# Side-chain chemistry of a minibinder against a HEAT repeat protein

A protein surface that mixes charged and nonpolar groups poses a double problem: a binder must cover the nonpolar patches while compensating any charges it removes from water. The site considered here, on a HEAT repeat domain-containing protein from Streptosporangiaceae, was of this kind, with acidic and aromatic side chains interspersed along helices bordered by loops.

The target sequence was: MVSRLVEAELSRYDWAQLYTCGGTAEQVPAAVRGMLESVSGDEVDRYYWRLENRVVVQQALYSSAPAVIGALLAGLADDIAFPARVGALELLYQIASGESGPEAVVEGKPNLGHECRTLVRKGLWIIYRQLFIGPGDAASDLLEVIETDVDRLEKMREIAKFKKR

The starting design, a 70-residue minibinder, was: PRFDFEDIFKNRTSFDKSFQEFYDEHEDELERLSDEAEDPKEFLEDLDENPNYQEFAKKVFDERLERAEE

Backbone model:
């Protein structure tokens, strides 16, 4: 069962008014919960591909993409399993690397990439924690996309590398 | 355009060179799924249930887990 904070984050949106590839986003919350509750790589894998290739496809963002960010960050702040942390960080990476797709532009949302990076950045220290105690390579890739203080990133990577040894 | 099957599969940043081998090995089946689907949602749902795709997608995610555990 996901934390109350994850549920609170998911409840902030009317998913019927948000879009994925192929339709509205009503199934997205269940996929997020499923991924974050999963304890094995096989379980995470099944939910992960219902999020990547839905909210983001080939770096094209759909209007549901910003809406998953808070729940993913909330999940990473909790004691979720290592494979779930990998899935959350990988999905955040795909979203943060993206830009509004054609459907989002038609919807009047041409700046989703900037919006998503801004939202992910609000969880900066949750992500830095993963560099030290979680999936460090996945966290490092995400930080490369969203961290604006390059000297801090370089220093934190150096410190985390020595710790992992 | 409604969707581009090749772009959905070949240009996903989550996949590497082994995806091209998977695509080449299963091309006829994947093209059938794409041709039979009315829209991208139906294609993606059918793909999610395809055993060959499930095995490949699992392999991709397992590689991410192995890298993360280093």
């Amino acid at each position: 069962m996901v934390s109350r904070l994850v549920e609170a984050e998911l409840s902030r949106y009317d998913w019927a008014q948000l879009y994925t590839c192929g339709g509205t986003a009503e199934q997205v919350p269940a996929a997020v919960r499923g991924m974050l509750e999963s304890v094995s790589g096989d379980e995470v894998d099944r939910y992960y591909w219902r999020l990547e290739n839905r909210v983001v496809v080939q770096q094209a963002l759909y209007s549901s993409a910003p809406a998953v960010i808070g729940a993913l960050l909330a999940g990473l702040a909790d004691d979720i399993a290592f494979p779930a942390r990998v899935g959350a960080l990988e999905l955040l990476y795909q979203i943060a690397s993206g830009e509004s797709g054609p459907e989002a532009v038609v919807e009047g949302k041409p700046n989703l990439g900037h919006e998503c990076r801004t939202l992910v950045r609000k969880g900066l220290w949750i992500i830095y924690r993963q560099l030290f105690i979680g999936p460090g390579d996945a966290a490092s890739d995400l930080l490369e996309v969203i961290e604006t203080d390059v000297d801090r990133l370089e220093k934190m990577r150096e410190i985390a590398k020595f710790k992992k040894r | 355009p409604r969707f581009d099957f090749e772009d959905i599969f070949k240009n996903r940043t989550s996949f590497d060179k082994s995806f091209q081998e998977f695509y080449d090995e299963h091309e006829d089946e994947l093209e059938r799924l794409s041709d039979e689907a009315e829209d991208p949602k139906e294609f993606l749902e059918d793909l999610d249930e395809n055993p060959n795709y499930q095995e490949f997608a699992k392999k991709v995610f397992d590689e991410r887990l192995e890298r993360a555990e280093e």

All structures and binding effects described here were computed, and none was measured. Each design added substitutions to the best sequence found up to that point, called the working design, and was compared with it.

## The binder's first helix and adjoining loop

For the design carrying Ile8→Gln and Asn11→Leu, the predicted strength of binding shrank. The substitutions made a position in helix 1 polar and one in the following loop nonpolar. Neither this design nor the starting one could be placed reliably on the target, so no contact explained the difference.

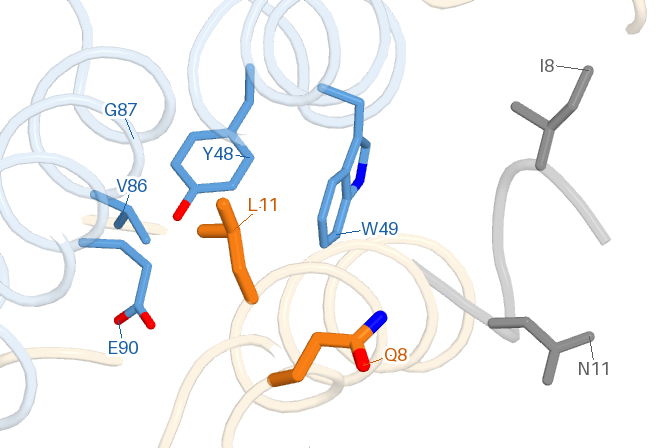
Ile8→Gln and Asn11→Leu near target Tyr48, Trp49 and Glu90, with the old binder laid onto the new pose, old side chains in gray, new ones in orange and target residues in blue. In every panel, a dashed line is a polar contact in that particular model; the text goes by what most predictions agree on, which may be fewer bonds.

The next design combined Ile8→Val, Asn11→Val, Ser14→Asn and Glu49→Ser, and was predicted to be a looser binder than the starting sequence. It shortened the helix 1 side chain, altered two loop residues and removed a charge from helix 3. Its placement was again uncertain, and the starting sequence remained the working design.

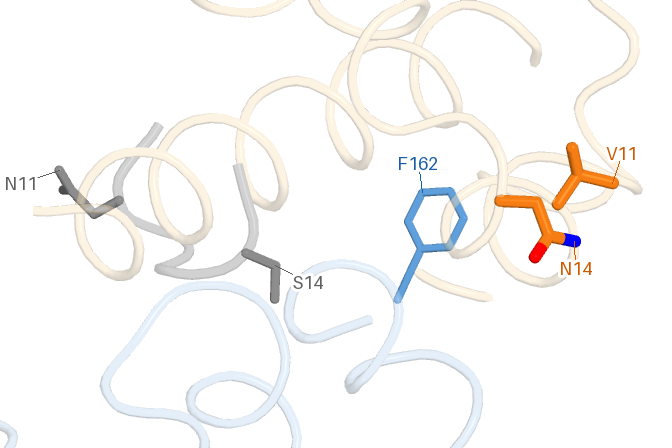
Asn11→Val and Ser14→Asn with target Phe162, the old binder superimposed on the new pose.

## Helix 4 and the flanking contacts

Ala57→Gln in helix 4, together with Glu70→Gln at the C-terminus, favored predicted binding. The binder now took a defined position, in which its Gln57 lay against target Trp49 while its Gln70 made no lasting contact. Glutamine can reach farther across an indole ring than alanine, although removal of the terminal glutamate might also have helped near an acidic target. Both substitutions were carried forward.

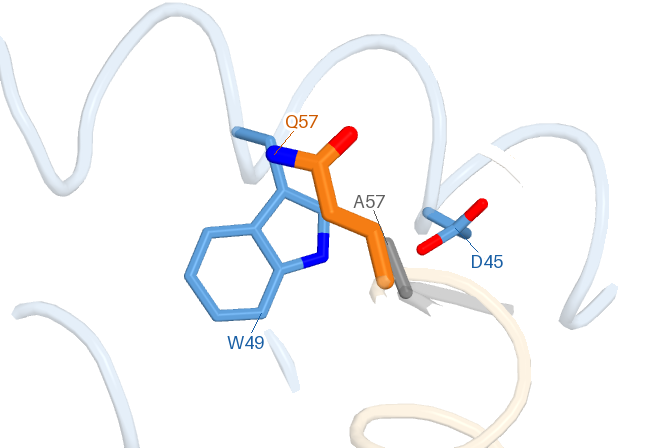
Ala57→Gln with target Asp45 and Trp49.

Modelling of Lys58→Glu with Arg64→Gly indicated severely impaired binding. In the working design, Lys58 formed a salt bridge with target Asp42, while Arg64 hydrogen-bonded to target Tyr48 and paired with target Glu52 and Glu90. The variant had no well-defined binding mode. Charge reversal, loss of the guanidinium group and a helix-weakening glycine could each have contributed.

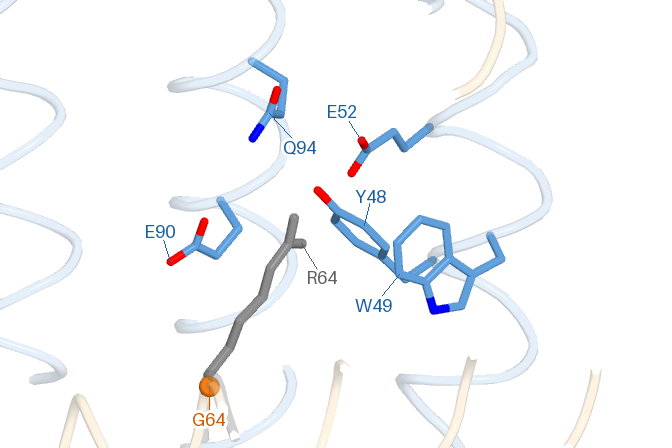
Arg64→Gly, laid onto the earlier pose, with target Tyr48, Glu52 and Glu90.

With Phe9→Ser, Thr13→Leu, Leu44→Glu and Glu69→Leu, the binder's predicted hold loosened greatly. Its Phe9 and Thr13 had only grazed the target loop around Gln58, whereas its Leu44 had rested on target Arg54 and its Glu69 on target Phe82. Losing two hydrophobic side chains may have harmed the fold or the interface, but without a reliable pose the cause was unresolved.

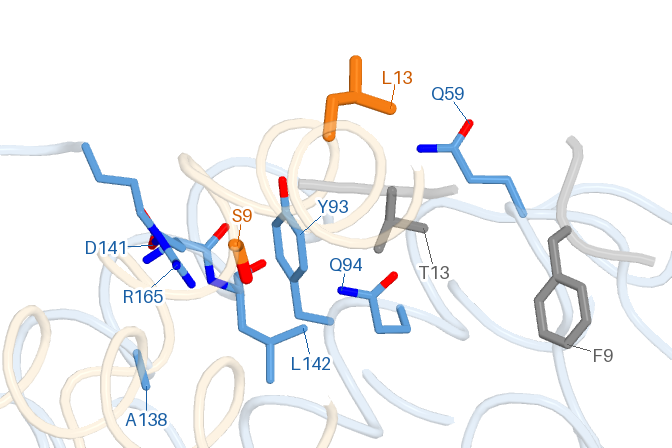
Phe9→Ser and Thr13→Leu, laid onto the earlier pose, with target residues including Gln59, Tyr93 and Gln94.

Predicted affinity for Glu69→Phe alone declined from that of the working design. An aromatic ring might have seemed a natural partner for target Phe82, against which the glutamate had lain, yet the binder no longer settled in a definite orientation. This position near the end of helix 4 possibly suited a flexible, well-hydrated side chain.

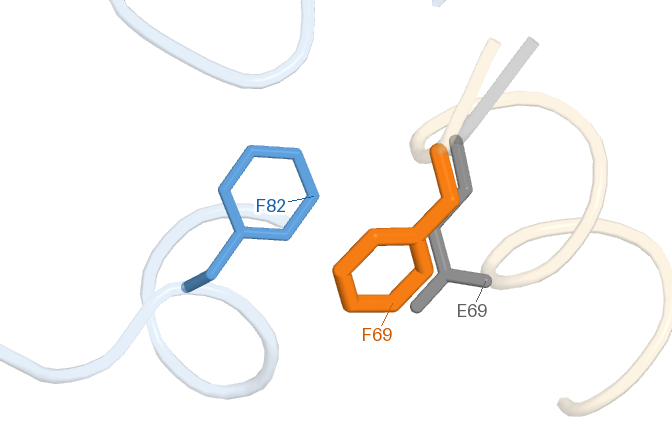
Glu69→Phe beside target Phe82.

For the Arg67→Gln variant, computed binding strength fell. Binder Arg67 had formed a salt bridge with target Glu90, which a shorter, neutral glutamine could not reproduce. The pose became uncertain, suggesting that positive charge here helped to orient helix 4.

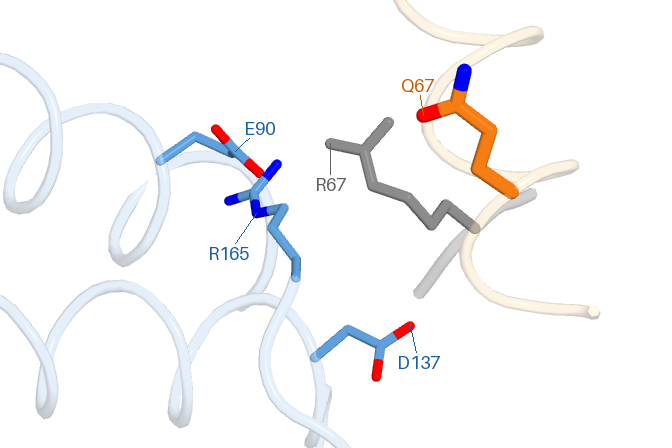
Arg67→Gln, overlaid on the earlier pose, with target Glu90, Asp137 and Arg165.

Ile8→Val, Lys41→Gln, Lys58→Tyr and Arg67→Trp were evaluated together and gave a far looser binder in the prediction. The original residues had, respectively, brushed target Val57, leaned on target Gly22, and formed salt bridges with target Asp42 and Glu90. No dependable pose remained. Removing three positive charges probably suited the acidic surface poorly, although the individual effects could not be separated.

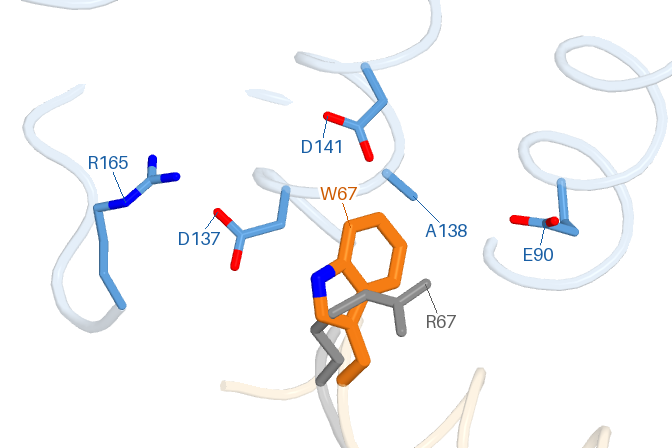
Arg67→Trp with target Glu90, Asp137 and Asp141.

## The binder's first loop and the target's aromatic surface

Lys10→Gly, in the loop after helix 1, favored binding in the model. Neither residue made persistent contact with the target, so the contacts did not explain the gain. Glycine may have allowed the loop a more comfortable backbone conformation. The substitution joined the working design.

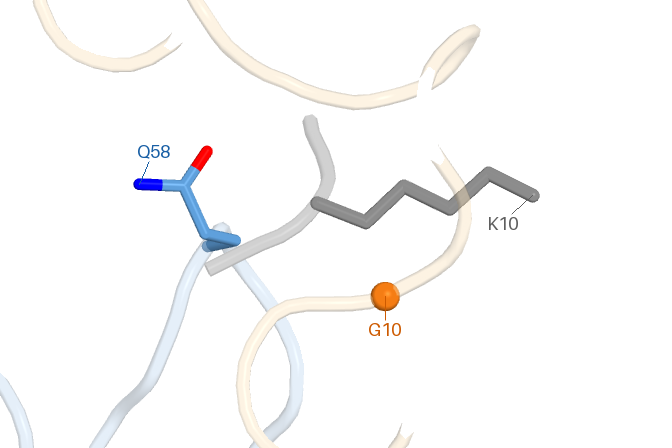
Lys10→Gly with target Gln58.

The model returned improved binding for Pro40→Val, Lys41→Glu and Phe61→Trp, and all three were kept. In helix 3, Val40 gained contact with target Gly22, which Glu41 now only skimmed. In helix 4, Phe61 had lain against target Val44, Asp45, Tyr48 and Gly87. Trp61 exchanged the Tyr48 contact for target Trp49 and Val86 and hydrogen-bonded to the backbone of target Gly41, which phenylalanine's side chain cannot do.

Elsewhere, binder Phe9 settled against target Asn53, while binder Asp16 lost a hydrogen bond to target Gln58, and binder Arg64 and Arg67 lost their salt bridges to target Glu90. The larger indole was a plausible source of the net gain, but was never tested alone.

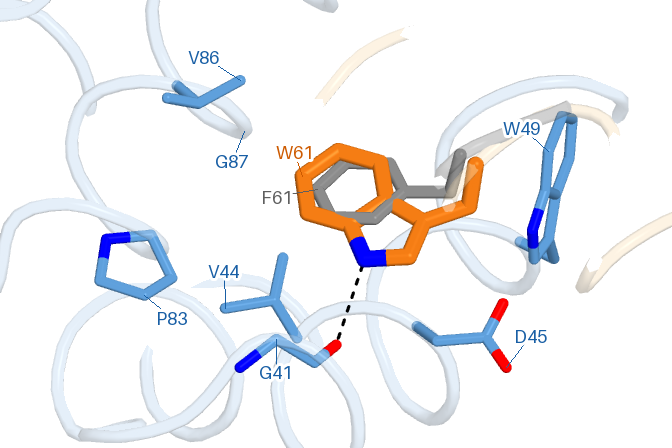
Phe61→Trp among target Gly41, Val44, Asp45, Trp49, Val86 and Gly87.

With Glu69→Ala, the binder's computed hold loosened. The methyl group scarcely reached target Phe82, suggesting that glutamate's length had been useful. More distant contacts also disappeared: binder Phe9 left target Asn53 and Gln58, and binder Asp16 lost a backbone hydrogen bond with that glutamine.

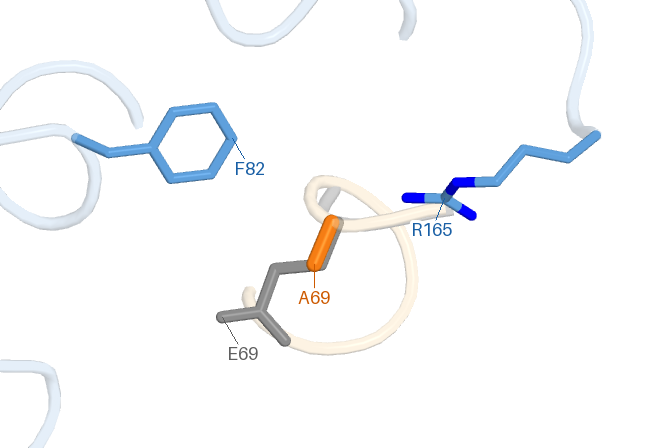
Glu69→Ala with target Phe82 and Arg165.

Expected affinity for Gln57→Trp with Arg64→Asn declined steeply. Binder Gln57 had provided both packing and a backbone hydrogen bond with target Trp49, and binder Arg64 had engaged target Tyr48, Glu52 and Glu90. The variant could not be positioned with confidence. Tryptophan may have crowded the target's indole, and asparagine lacked arginine's reach and charge.

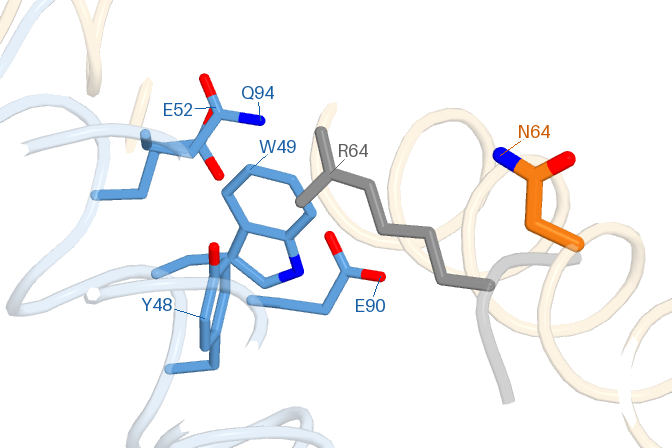
Arg64→Asn, laid onto the earlier pose, with target Tyr48, Trp49, Glu52 and Glu90.

For the variant with Ile8→Ser and Glu69→Trp, predicted binding strength dropped sharply. Binder Ile8 had only lightly touched target Cys21 and Val57, so serine may have cost more within the binder's fold than at the interface. Tryptophan, like phenylalanine earlier, put a rigid ring where glutamate had met target Phe82. No reliable pose was available to distinguish these explanations.

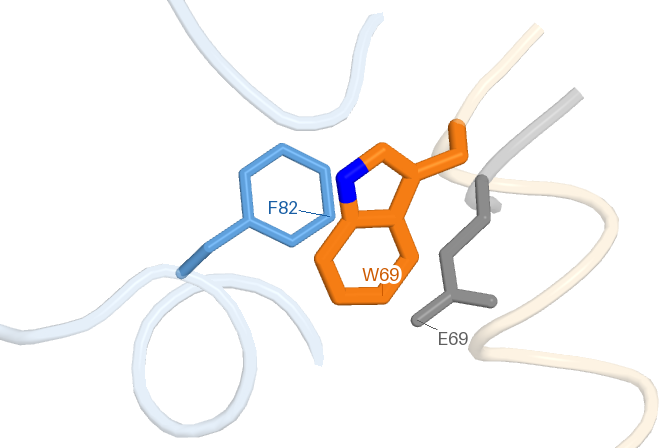
Glu69→Trp beside target Phe82.

## The middle helices and the target's loops

The design with Arg12→Glu and Leu44→Phe was modelled as a much looser binder than the working design. Binder Arg12 had lain against target Gln58 and Ala60, whereas glutamate found no stable partner. Binder Leu44 had fitted against target Cys21 and Arg54, but phenylalanine made only glancing contact with target Cys21 and Asn53. Binder Phe9 also lost its packing against target Asn53, Val57 and Gln58, suggesting a wider disengagement from these loops.

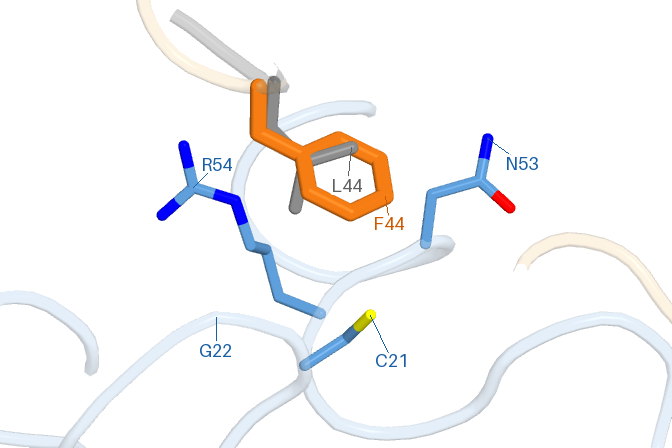
Leu44→Phe with target Cys21, Gly22, Asn53 and Arg54.

Gln20→Arg and Arg32→Glu in helix 2, combined with Glu69→Ala, disfavored predicted binding. Neither helix 2 position held a steady target contact before or after, and alanine again hardly reached target Phe82. Binder Trp61 traded target Trp49 for Tyr48, and binder Asp16 lost its backbone hydrogen bond with target Gln58. The known effect of Glu69→Ala alone could have accounted for the decline.

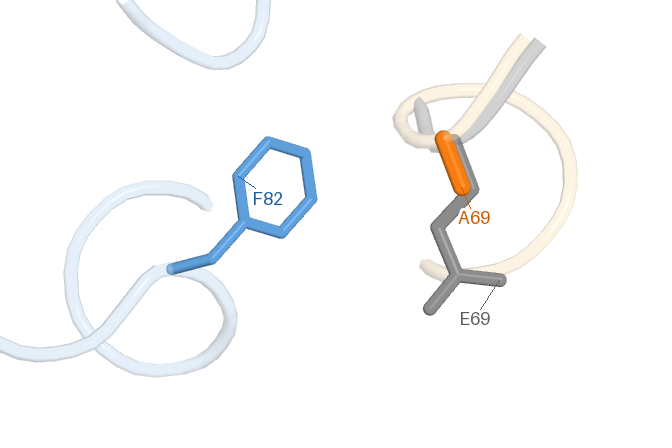
Glu69→Ala beside target Phe82.

Modelling of Phe15→Leu, Arg32→Glu, Glu45→Asp and Phe56→Ala showed improved binding, and all four were retained. Binder Glu45 had only approached target Arg54, but the shorter aspartate formed a salt bridge with it, perhaps because its carboxylate was better placed. Binder Leu15 nestled against target Gln58, which phenylalanine had merely brushed, while binder positions 32 and 56 remained without steady target contacts.

Binder Phe19 and Trp61 gained packing against target Trp49 and Tyr48, respectively. Meanwhile, binder Phe9 withdrew from target Val57 and Gln58, and binder Asp16 lost its backbone hydrogen bond to the latter. No single substitution could be credited.

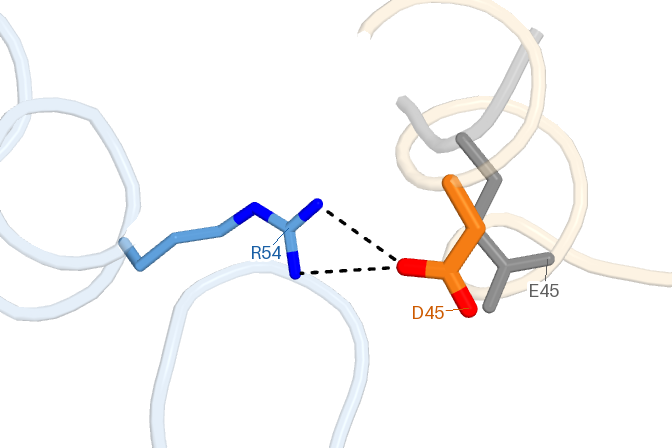
Binder Glu45→Asp with target Arg54.

## The interface as a whole

This last design was the best overall and was predicted to bind far better than the start, through a confidently modelled interface. It carried Lys10→Gly, Phe15→Leu, Arg32→Glu, Pro40→Val, Lys41→Glu, Glu45→Asp, Phe56→Ala, Ala57→Gln, Phe61→Trp and Glu70→Gln.

Its sequence was: PRFDFEDIFGNRTSLDKSFQEFYDEHEDELEELSDEAEDVEEFLDDLDENPNYQEAQKKVWDERLERAEQ

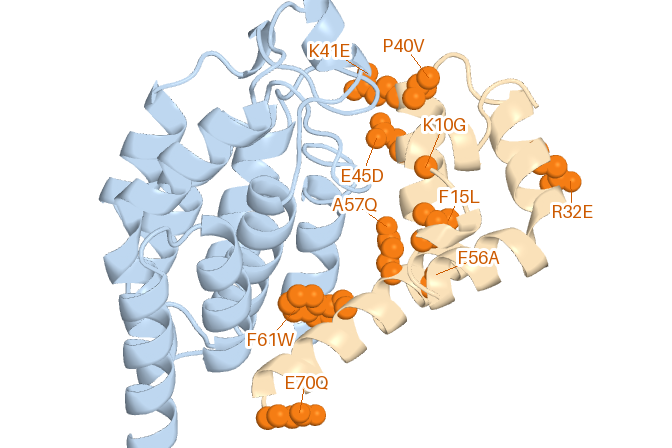
The final complex, with the target in pale blue, the binder in pale orange and side chains that differ from the start as orange spheres.

The predictions favored a binder whose helix 4 covered the target's nonpolar patch. Binder Trp61 supplied a large, hydrogen-bonding ring, binder Phe19, Gln57 and Val60 gathered around target Trp49, and binder Leu65 and Ala68 covered target Val86. Long cationic side chains at binder positions 58, 64 and 67 paired with target Asp42, Glu52 and Asp141, although binder Asp62 remained close to the like charge of target Asp42.

At the target's loops, the favored design offered nonpolar side chains at binder positions 9, 15, 40 and 44, and aspartates at 45 and 48 for target Arg54. The predictions argued most directly against replacing binder Arg67 with glutamine, or binder Glu69 with a small or aromatic residue. On the weaker evidence of combined substitutions, they also discouraged removing the positive charges at binder positions 58 and 64, or replacing binder Ile8 or Leu44.